# Redesigning a minibinder for a Myxococcota STAS domain protein

A methionine near the end of the target's sequence sits at a crowded spot, where the binder's second strand, the following loop and a helix all meet it. The target is a STAS domain-containing protein from Myxococcota, possibly just one domain of it, and the binder is an 82-residue minibinder.

Target sequence: MSTKYSVNVDIGKRTVFVRMKGVFNDIDMRKWSEIYRQATSPLAGKKHMIIADMRGMKASHPSVAEIMGAEIGYARRHGVVLCAHISDDTVQRLQAARVCRQNSTGDDVTVDVVSLEEALKVVTEASHLLDDTTPLKSIRMPLAK

Starting binder: SPSRNVVFLRVNGINYAIIFDDRDDARLLRYILEDGTDSDLPELFRMLQRLGKAGGMSDREIRELFLDLAEYQREQRRRRAQ

Structure prediction before any mutation:
Amino acid sequence: MSTKYSVNVDIGKRTVFVRMKGVFNDIDMRKWSEIYRQATSPLAGKKHMIIADMRGMKASHPSVAEIMGAEIGYARRHGVVLCAHISDDTVQRLQAARVCRQNSTGDDVTVDVVSLEEALKVVTEASHLLDDTTPLKSIRMPLAK
Amino acid sequence: SPSRNVVFLRVNGINYAIIFDDRDDARLLRYILEDGTDSDLPELFRMLQRLGKAGGMSDREIRELFLDLAEYQREQRRRRAQ
């Protein structure tokens, strides 16, 4: 089982590219958290966006997912207004969605997409959020029934 | 984009991000707001009632959202007429 992760920051577009693949244990997740905070420090406290590419990532043990949840909370407190989440595994996606809900402040947006192309389009369309002081209101419209 | 499931709009001092589980619902909303007329507003209201209730919105919240979206549509219609 190969675990790989990276964080790359485009300061000009105020966008963070996160890649996470494989099965994370607690050591992997804590190391990723440290790298994330170091890499994103130039944007911390400024409004910015995340493209989170989690294709090939599997669901983690609940205690490991809590570490990811704490890092999501950190990111949101330090300026993240939108995250475009790319996933190809239903169980991992559902776990990530639960962790995001548990750590949401209610004024940020997470959008599930299926490709990098979709993620880039969402971030581009939402770019007005980076400089707009108008309140953001997110509303979820589920499947009816 | 046909793959997008979120609609972004600004009206009455609010930035809305409306996120759909079904991309066809997002496409319908975009059509009503950007290309529709006031004759489409009853369909908009029915859509918001059905989906908003499923999402836990109160009748008041649904009505407030409907009024904001209807105002946004009126603004888009005025722009098209120029």

All structures and outcomes here are computed predictions, not measurements. Each trial makes one or more replacements in the binder and is compared with the baseline, the best design so far.

## Trial 1: L65I

Problem: Could L65I, in the binder's third helix, boost predicted affinity?

Solution: No, predicted binding stays about level. Ile65 rests against target Ile139 as Leu65 does, so either hydrophobic shape seems to serve. The starting design remains the baseline.

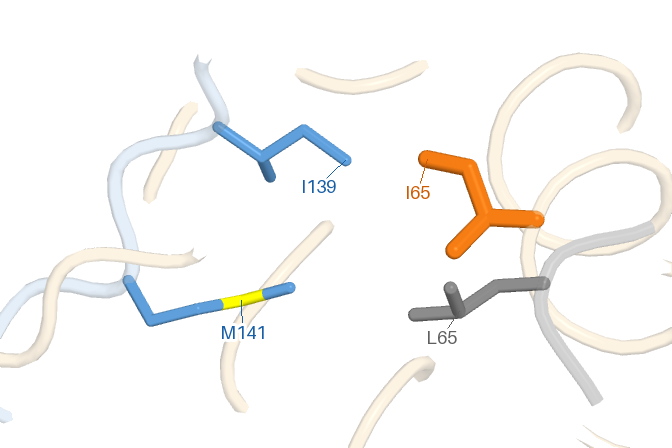
L65I beside target Ile139 and Met141, with the old side chain gray, the new one orange and target residues blue. Here and below, any dashes link polar atoms that lie close in one sampled model; a bond that most other predictions lack is treated as absent in the text.

## Trial 2: E75Q

Problem: Would E75Q, also in the third helix, strengthen the modelled grip?

Solution: No, the modelled grip stays roughly where it was. Neither Glu75 nor Gln75 makes steady contact with the target, so the charge probably matters little. The baseline stands.

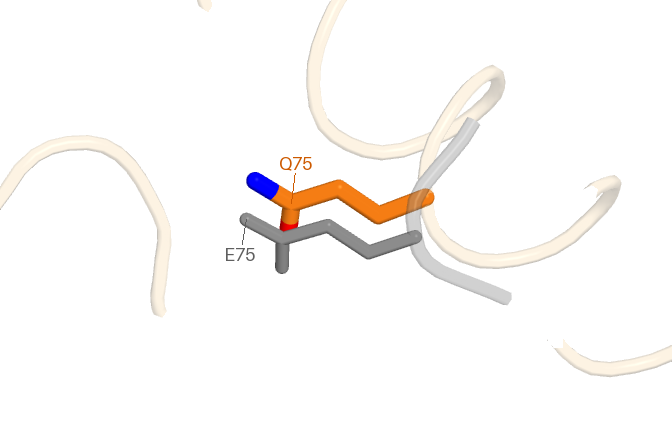
E75Q, with no target residue near enough to draw.

## Trial 3: P2H and D21E

Problem: Would the loop replacements P2H and D21E disrupt predicted binding?

Solution: No, they enhance predicted binding, and both enter the baseline. Neither Pro2 nor His2 has a steady partner. Glu21 keeps the backbone pairing with target Met141 and the packing against Pro142 and Leu143, but loses Asp21's salt bridge to Arg140 and hydrogen bond to the Leu143 backbone. These contacts do not explain the gain, and neither replacement can be credited alone.

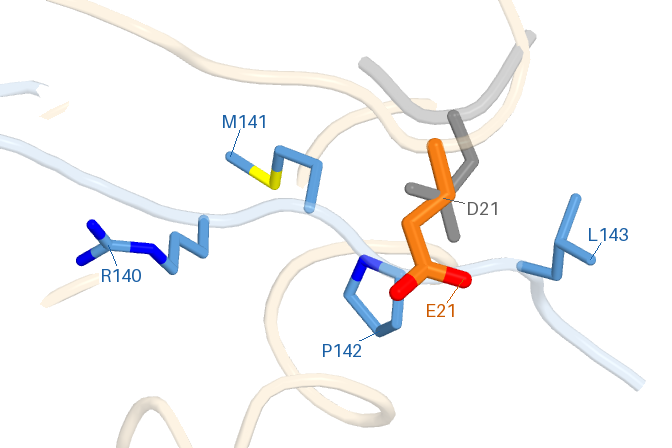
D21E with target Arg140, Met141, Pro142 and Leu143.

## Trial 4: F8P and N15D

Problem: Could F8P and N15D, in the first and second strands, raise predicted affinity?

Solution: No, predicted binding falls sharply, and the binder has no reliable placement. In the baseline, Phe8 lies against target Leu82 and the helix around Ala126, while Asn15 hydrogen-bonds to Asp132 and Thr134. Proline suits strands poorly, and Asp15 could repel Asp132, so either may be responsible. Both are dropped.

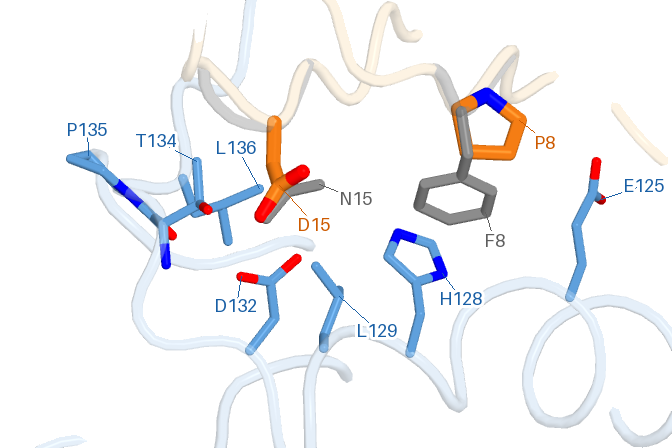
F8P and N15D laid onto the earlier design's pose, near target Glu125, His128, Asp132 and Thr134.

## Trial 5: S1D

Problem: Would S1D, at the binder's N-terminus, tighten the predicted grip?

Solution: No, predicted binding is about the same. Ser1 only grazes target Glu117, and Asp1 has no lasting contact, so little seems at stake. Ser1 stays.

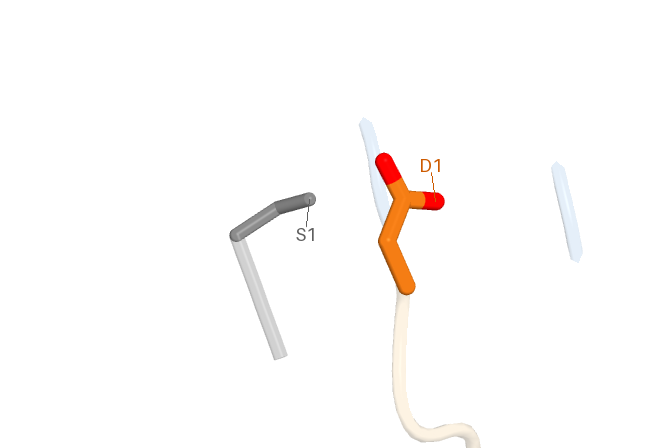
S1D, with the old binder laid onto the new pose and no target residue close enough to show.

## Trial 6: A17M

Problem: Would A17M, in the second strand, disrupt modelled binding?

Solution: No, it greatly enhances modelled binding. Ala17 touches target Val109 and pairs through its backbone with Lys137 and Ile139. Met17 keeps all this and also reaches Leu82 and Leu136. Its long, flexible side chain probably fills hydrophobic space that alanine leaves empty. Met17 joins the baseline.

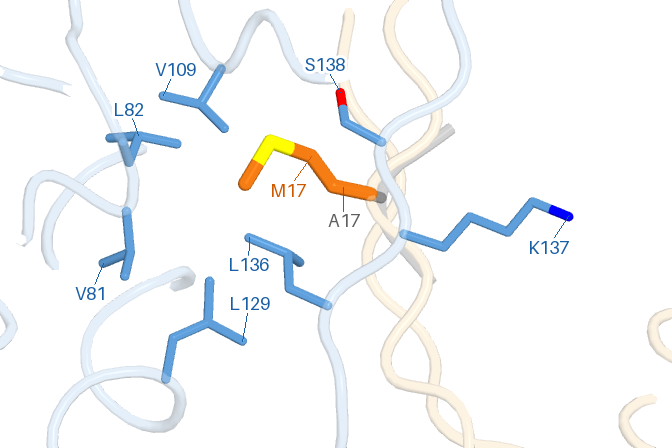
A17M among target Leu82, Val109, Leu136 and Lys137.

## Trial 7: M17R

Problem: Could M17R, at the same strand position, boost computed affinity?

Solution: No, computed affinity drops steeply. Arg17 gains a salt bridge to target Asp107 and a hydrogen bond to Ser138, but lets go of Leu82, and binder Val6 and Phe8 lose some helix contacts. The polar bonds apparently cannot repay the cost of a charge in hydrophobic surroundings. Met17 stays.

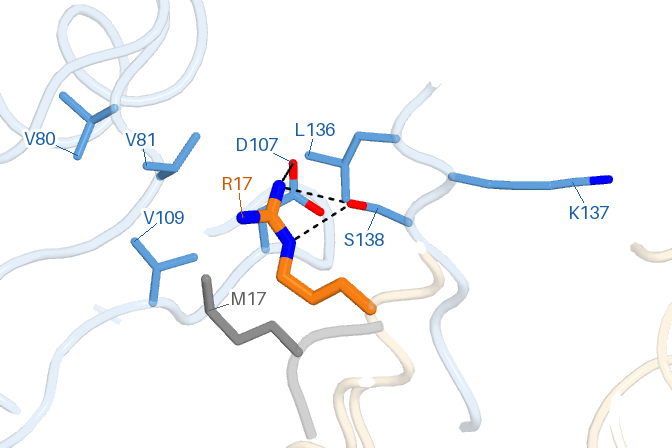
M17R with target Asp107, Val109, Leu136 and Ser138.

## Trial 8: I19T

Problem: Would I19T, further along the second strand, strengthen the predicted grip?

Solution: No, the predicted grip is much weaker. Thr19 preserves the backbone bonds to target Ile139 and Met141 but loses Ile19's packing against Val109 and Val111. A smaller, polar side chain probably covers these valines poorly. Ile19 is retained.

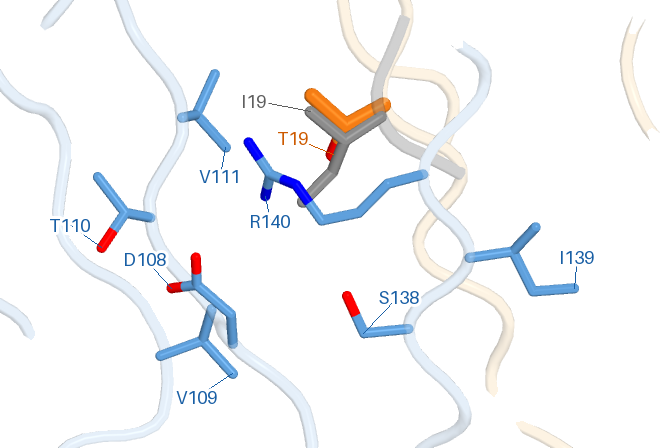
I19T near target Val109, Val111 and Ile139.

## Trial 9: N5Y

Problem: Would N5Y, in the loop before the first strand, disrupt predicted binding?

Solution: Yes, predicted binding is badly disrupted. Asn5 hydrogen-bonds to the backbone of target Asp112, whereas Tyr5 finds no steady partner. Binder Arg4 also loses its salt bridge to Glu125, and Phe8 and Met17 lose some packing, suggesting that the bulky ring unsettles its neighbours. Asn5 stays.

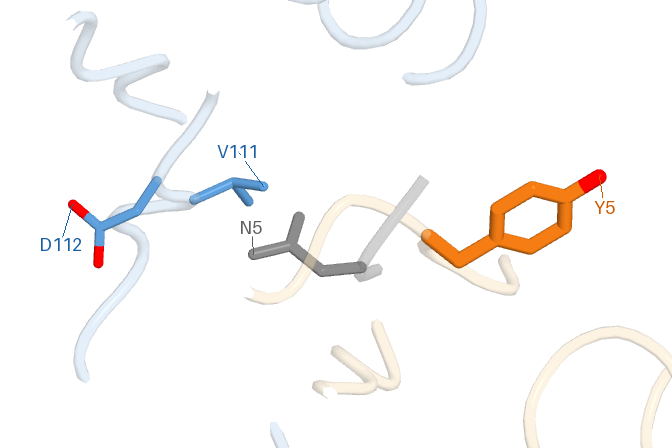
N5Y beside target Val111 and Asp112.

## Trial 10: R4P

Problem: Could R4P, in the same loop, raise predicted affinity?

Solution: Yes, predicted affinity rises. Arg4's salt bridge to target Glu125 disappears, and Pro4 leans on Glu118 instead. Binder His2 and the Ser3 backbone now hydrogen-bond to Glu125, while Ser3 packs against Val122. Proline's rigidity may hold the loop in a shape that fits the target helix. Pro4 is carried forward.

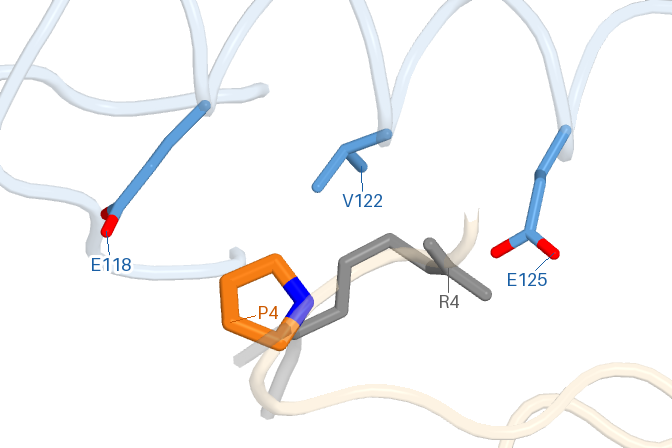
R4P with target Glu118, Val122 and Glu125.

## Trial 11: A54P

Problem: Would A54P, in the second helix, strengthen the modelled grip?

Solution: No, modelled binding hardly moves. Ala54 brushes target Pro142 and Ala144, and Pro54 brushes only Pro142. Proline often strains helices, but this peripheral position seems to tolerate it. The baseline keeps Ala54.

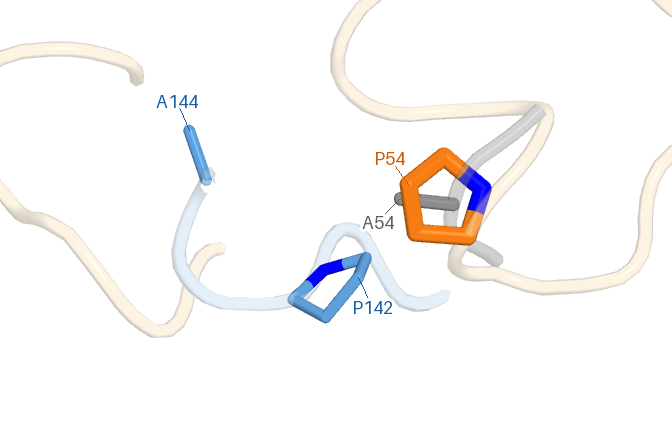
A54P near target Pro142 and Ala144.

## Trial 12: I14V and I19V

Problem: Would I14V and I19V, both in the second strand, disrupt computed binding?

Solution: Yes, computed binding weakens. Val14, like Ile14, only skims target Thr134, Pro135 and Lys137. Val19 touches Arg140 but no longer reaches Val111, and binder Met17 loses Leu136. The loss of Val111 echoes I19T, though the two replacements cannot be separated here. Neither is kept.

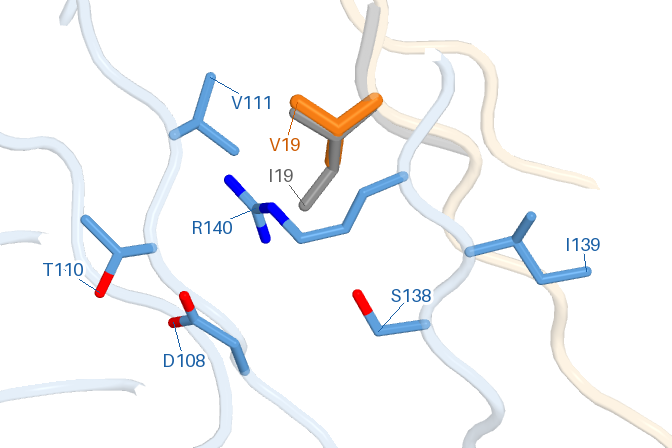
I19V with target Val111, Ile139 and Arg140.

## Trial 13: R23F

Problem: Could R23F, in the first helix, boost predicted affinity?

Solution: No, predicted affinity falls a long way. Arg23 forms a salt bridge with target Glu118, while Phe23 makes no steady contact. Binder Ser3, Pro4 and Val6 also lose packing against that target helix, so the charge pair may anchor this whole region. Arg23 remains.

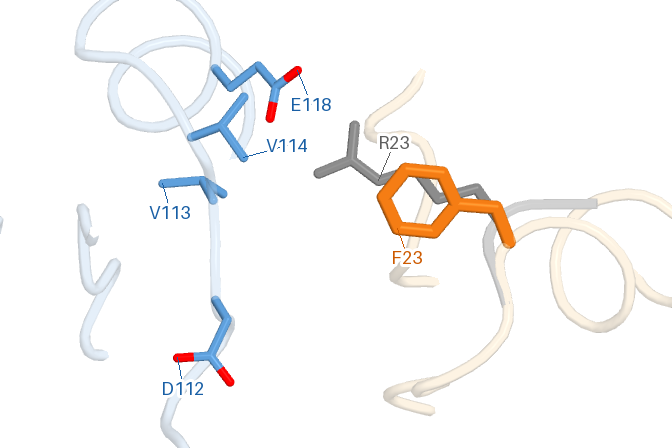
R23F near target Asp112, Val114 and Glu118.

## Trial 14: M17V

Problem: Would M17V, in the second strand, tighten the predicted grip?

Solution: No, it loosens the predicted grip. Val17 keeps the backbone pairing and the contact with target Leu136 but falls short of Leu82, which binder Phe8 now touches. Together with the alanine and arginine results, this suggests a need for both length and nonpolar character. Met17 stays.

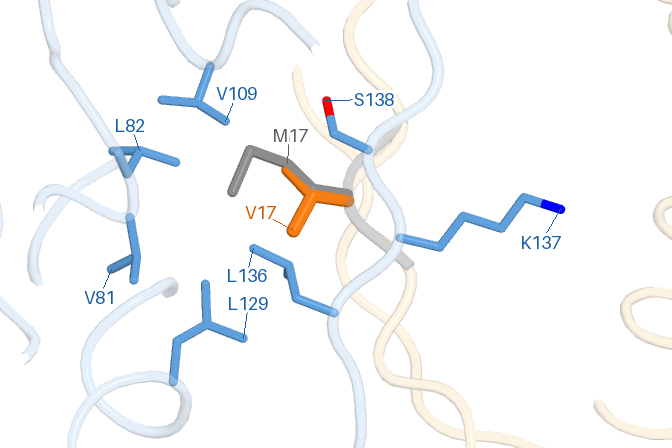
M17V among target Leu82, Val109 and Leu136.

## Trial 15: V6E and A54I

Problem: Would V6E, in the first strand, and A54I, in the second helix, disrupt modelled binding?

Solution: Yes, modelled binding suffers severely. Val6 rests on target Val122, whereas Glu6 lies against Val111, and binder Ser3 and Asn5 lose hydrogen bonds. Ile54 packs against Pro142, which Ala54 only brushes. A charge among valines is a plausible cause, but neither replacement is tested alone. Both are discarded.

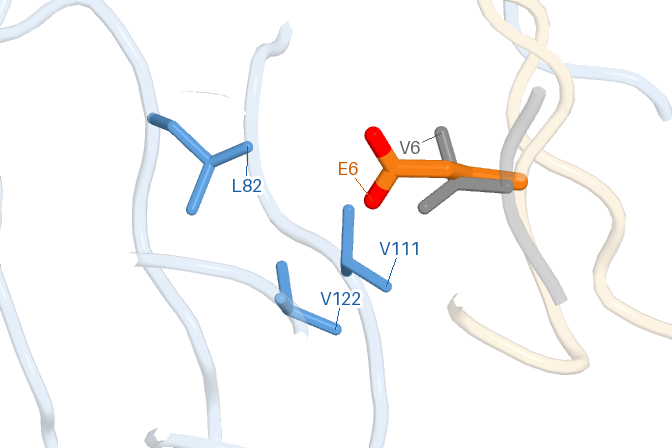
V6E with target Leu82, Val111 and Val122.

## Trial 16: Y16R

Problem: Could Y16R, in the second strand, raise computed affinity?

Solution: No, computed affinity declines. Tyr16 lies across target Lys137 and Ile139. Arg16 gives up that packing and brings a positive charge close to Lys137, which probably repels it. Binder Leu65 also loses Ile139. Tyr16 is retained.

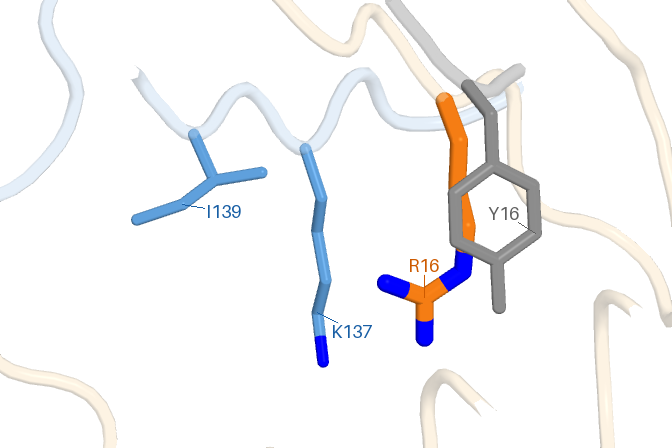
Y16R beside target Lys137 and Ile139.

## Trial 17: I14N

Problem: Would I14N, early in the second strand, strengthen the predicted grip?

Solution: No, the predicted grip weakens greatly. Asn14 hydrogen-bonds to and packs against target Lys137, which Ile14 only skims. However, binder Asn15 loses its backbone pairing with Pro135 and its packing against Leu129 and Leu136. Isoleucine favors strands and may help by holding its neighbour in place. Ile14 stays.

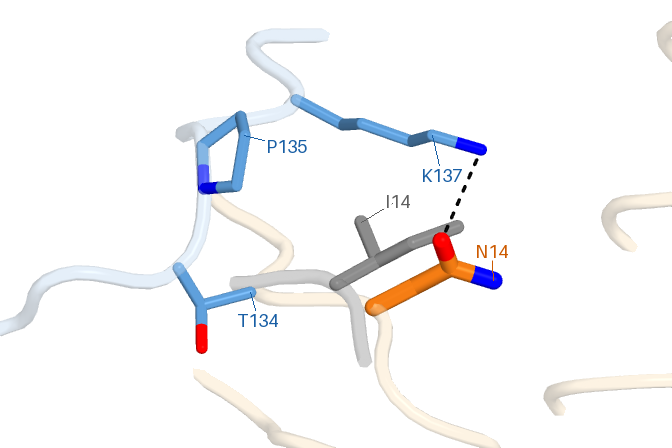
I14N with target Thr134, Pro135 and Lys137.

## The final design

The best design is the baseline from trial 10, carrying P2H, R4P, A17M and D21E. Its interface is modelled with confidence, and it is predicted to bind far better than the starting design.

Final binder: SHSPNVVFLRVNGINYMIIFEDRDDARLLRYILEDGTDSDLPELFRMLQRLGKAGGMSDREIRELFLDLAEYQREQRRRRAQ

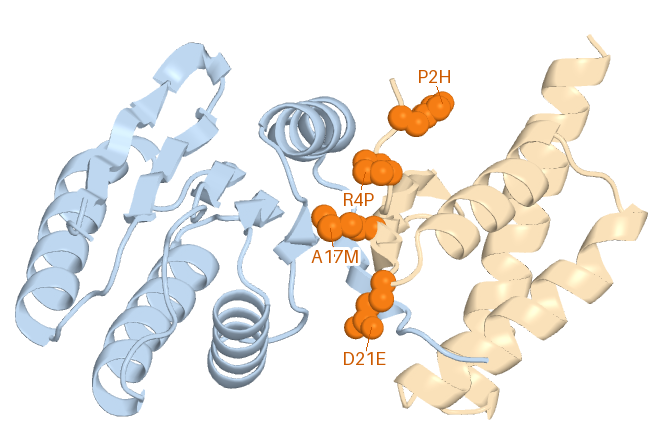
The whole final complex, with the target pale blue, the binder pale orange and side chains that differ from the start as orange spheres.

## What this target wants

The predictions favor a binder strand that pairs with the target backbone from Pro135 to Met141 and supports it with hydrophobic side chains. Binder position 17 does best with long, nonpolar methionine reaching target Leu82 and Leu136, position 19 with isoleucine against Val111, and position 16 with tyrosine over Lys137 and Ile139. Ile14 seems to support Asn15, which hydrogen-bonds to target Asp132 and Thr134.

Along the target helix, the models favor binder Arg23 opposite Glu118, and Pro4 in a loop that hydrogen-bonds to Glu125. Small, polar Asn5 suits the target's Asp112 backbone. Binder Val6 and Phe8 add hydrophobic cover, though they and Asn15 are changed only in paired trials. Positions 1, 54, 65 and 75 tolerate the single replacements tried.

The predictions argue against charged or shorter side chains at binder position 17, small polar ones at 14 and 19, a positive charge beside target Lys137, and aromatic rings in place of binder Asn5 or Arg23. A new salt bridge or hydrogen bond is no guarantee of better predicted binding when it costs packing or strand pairing.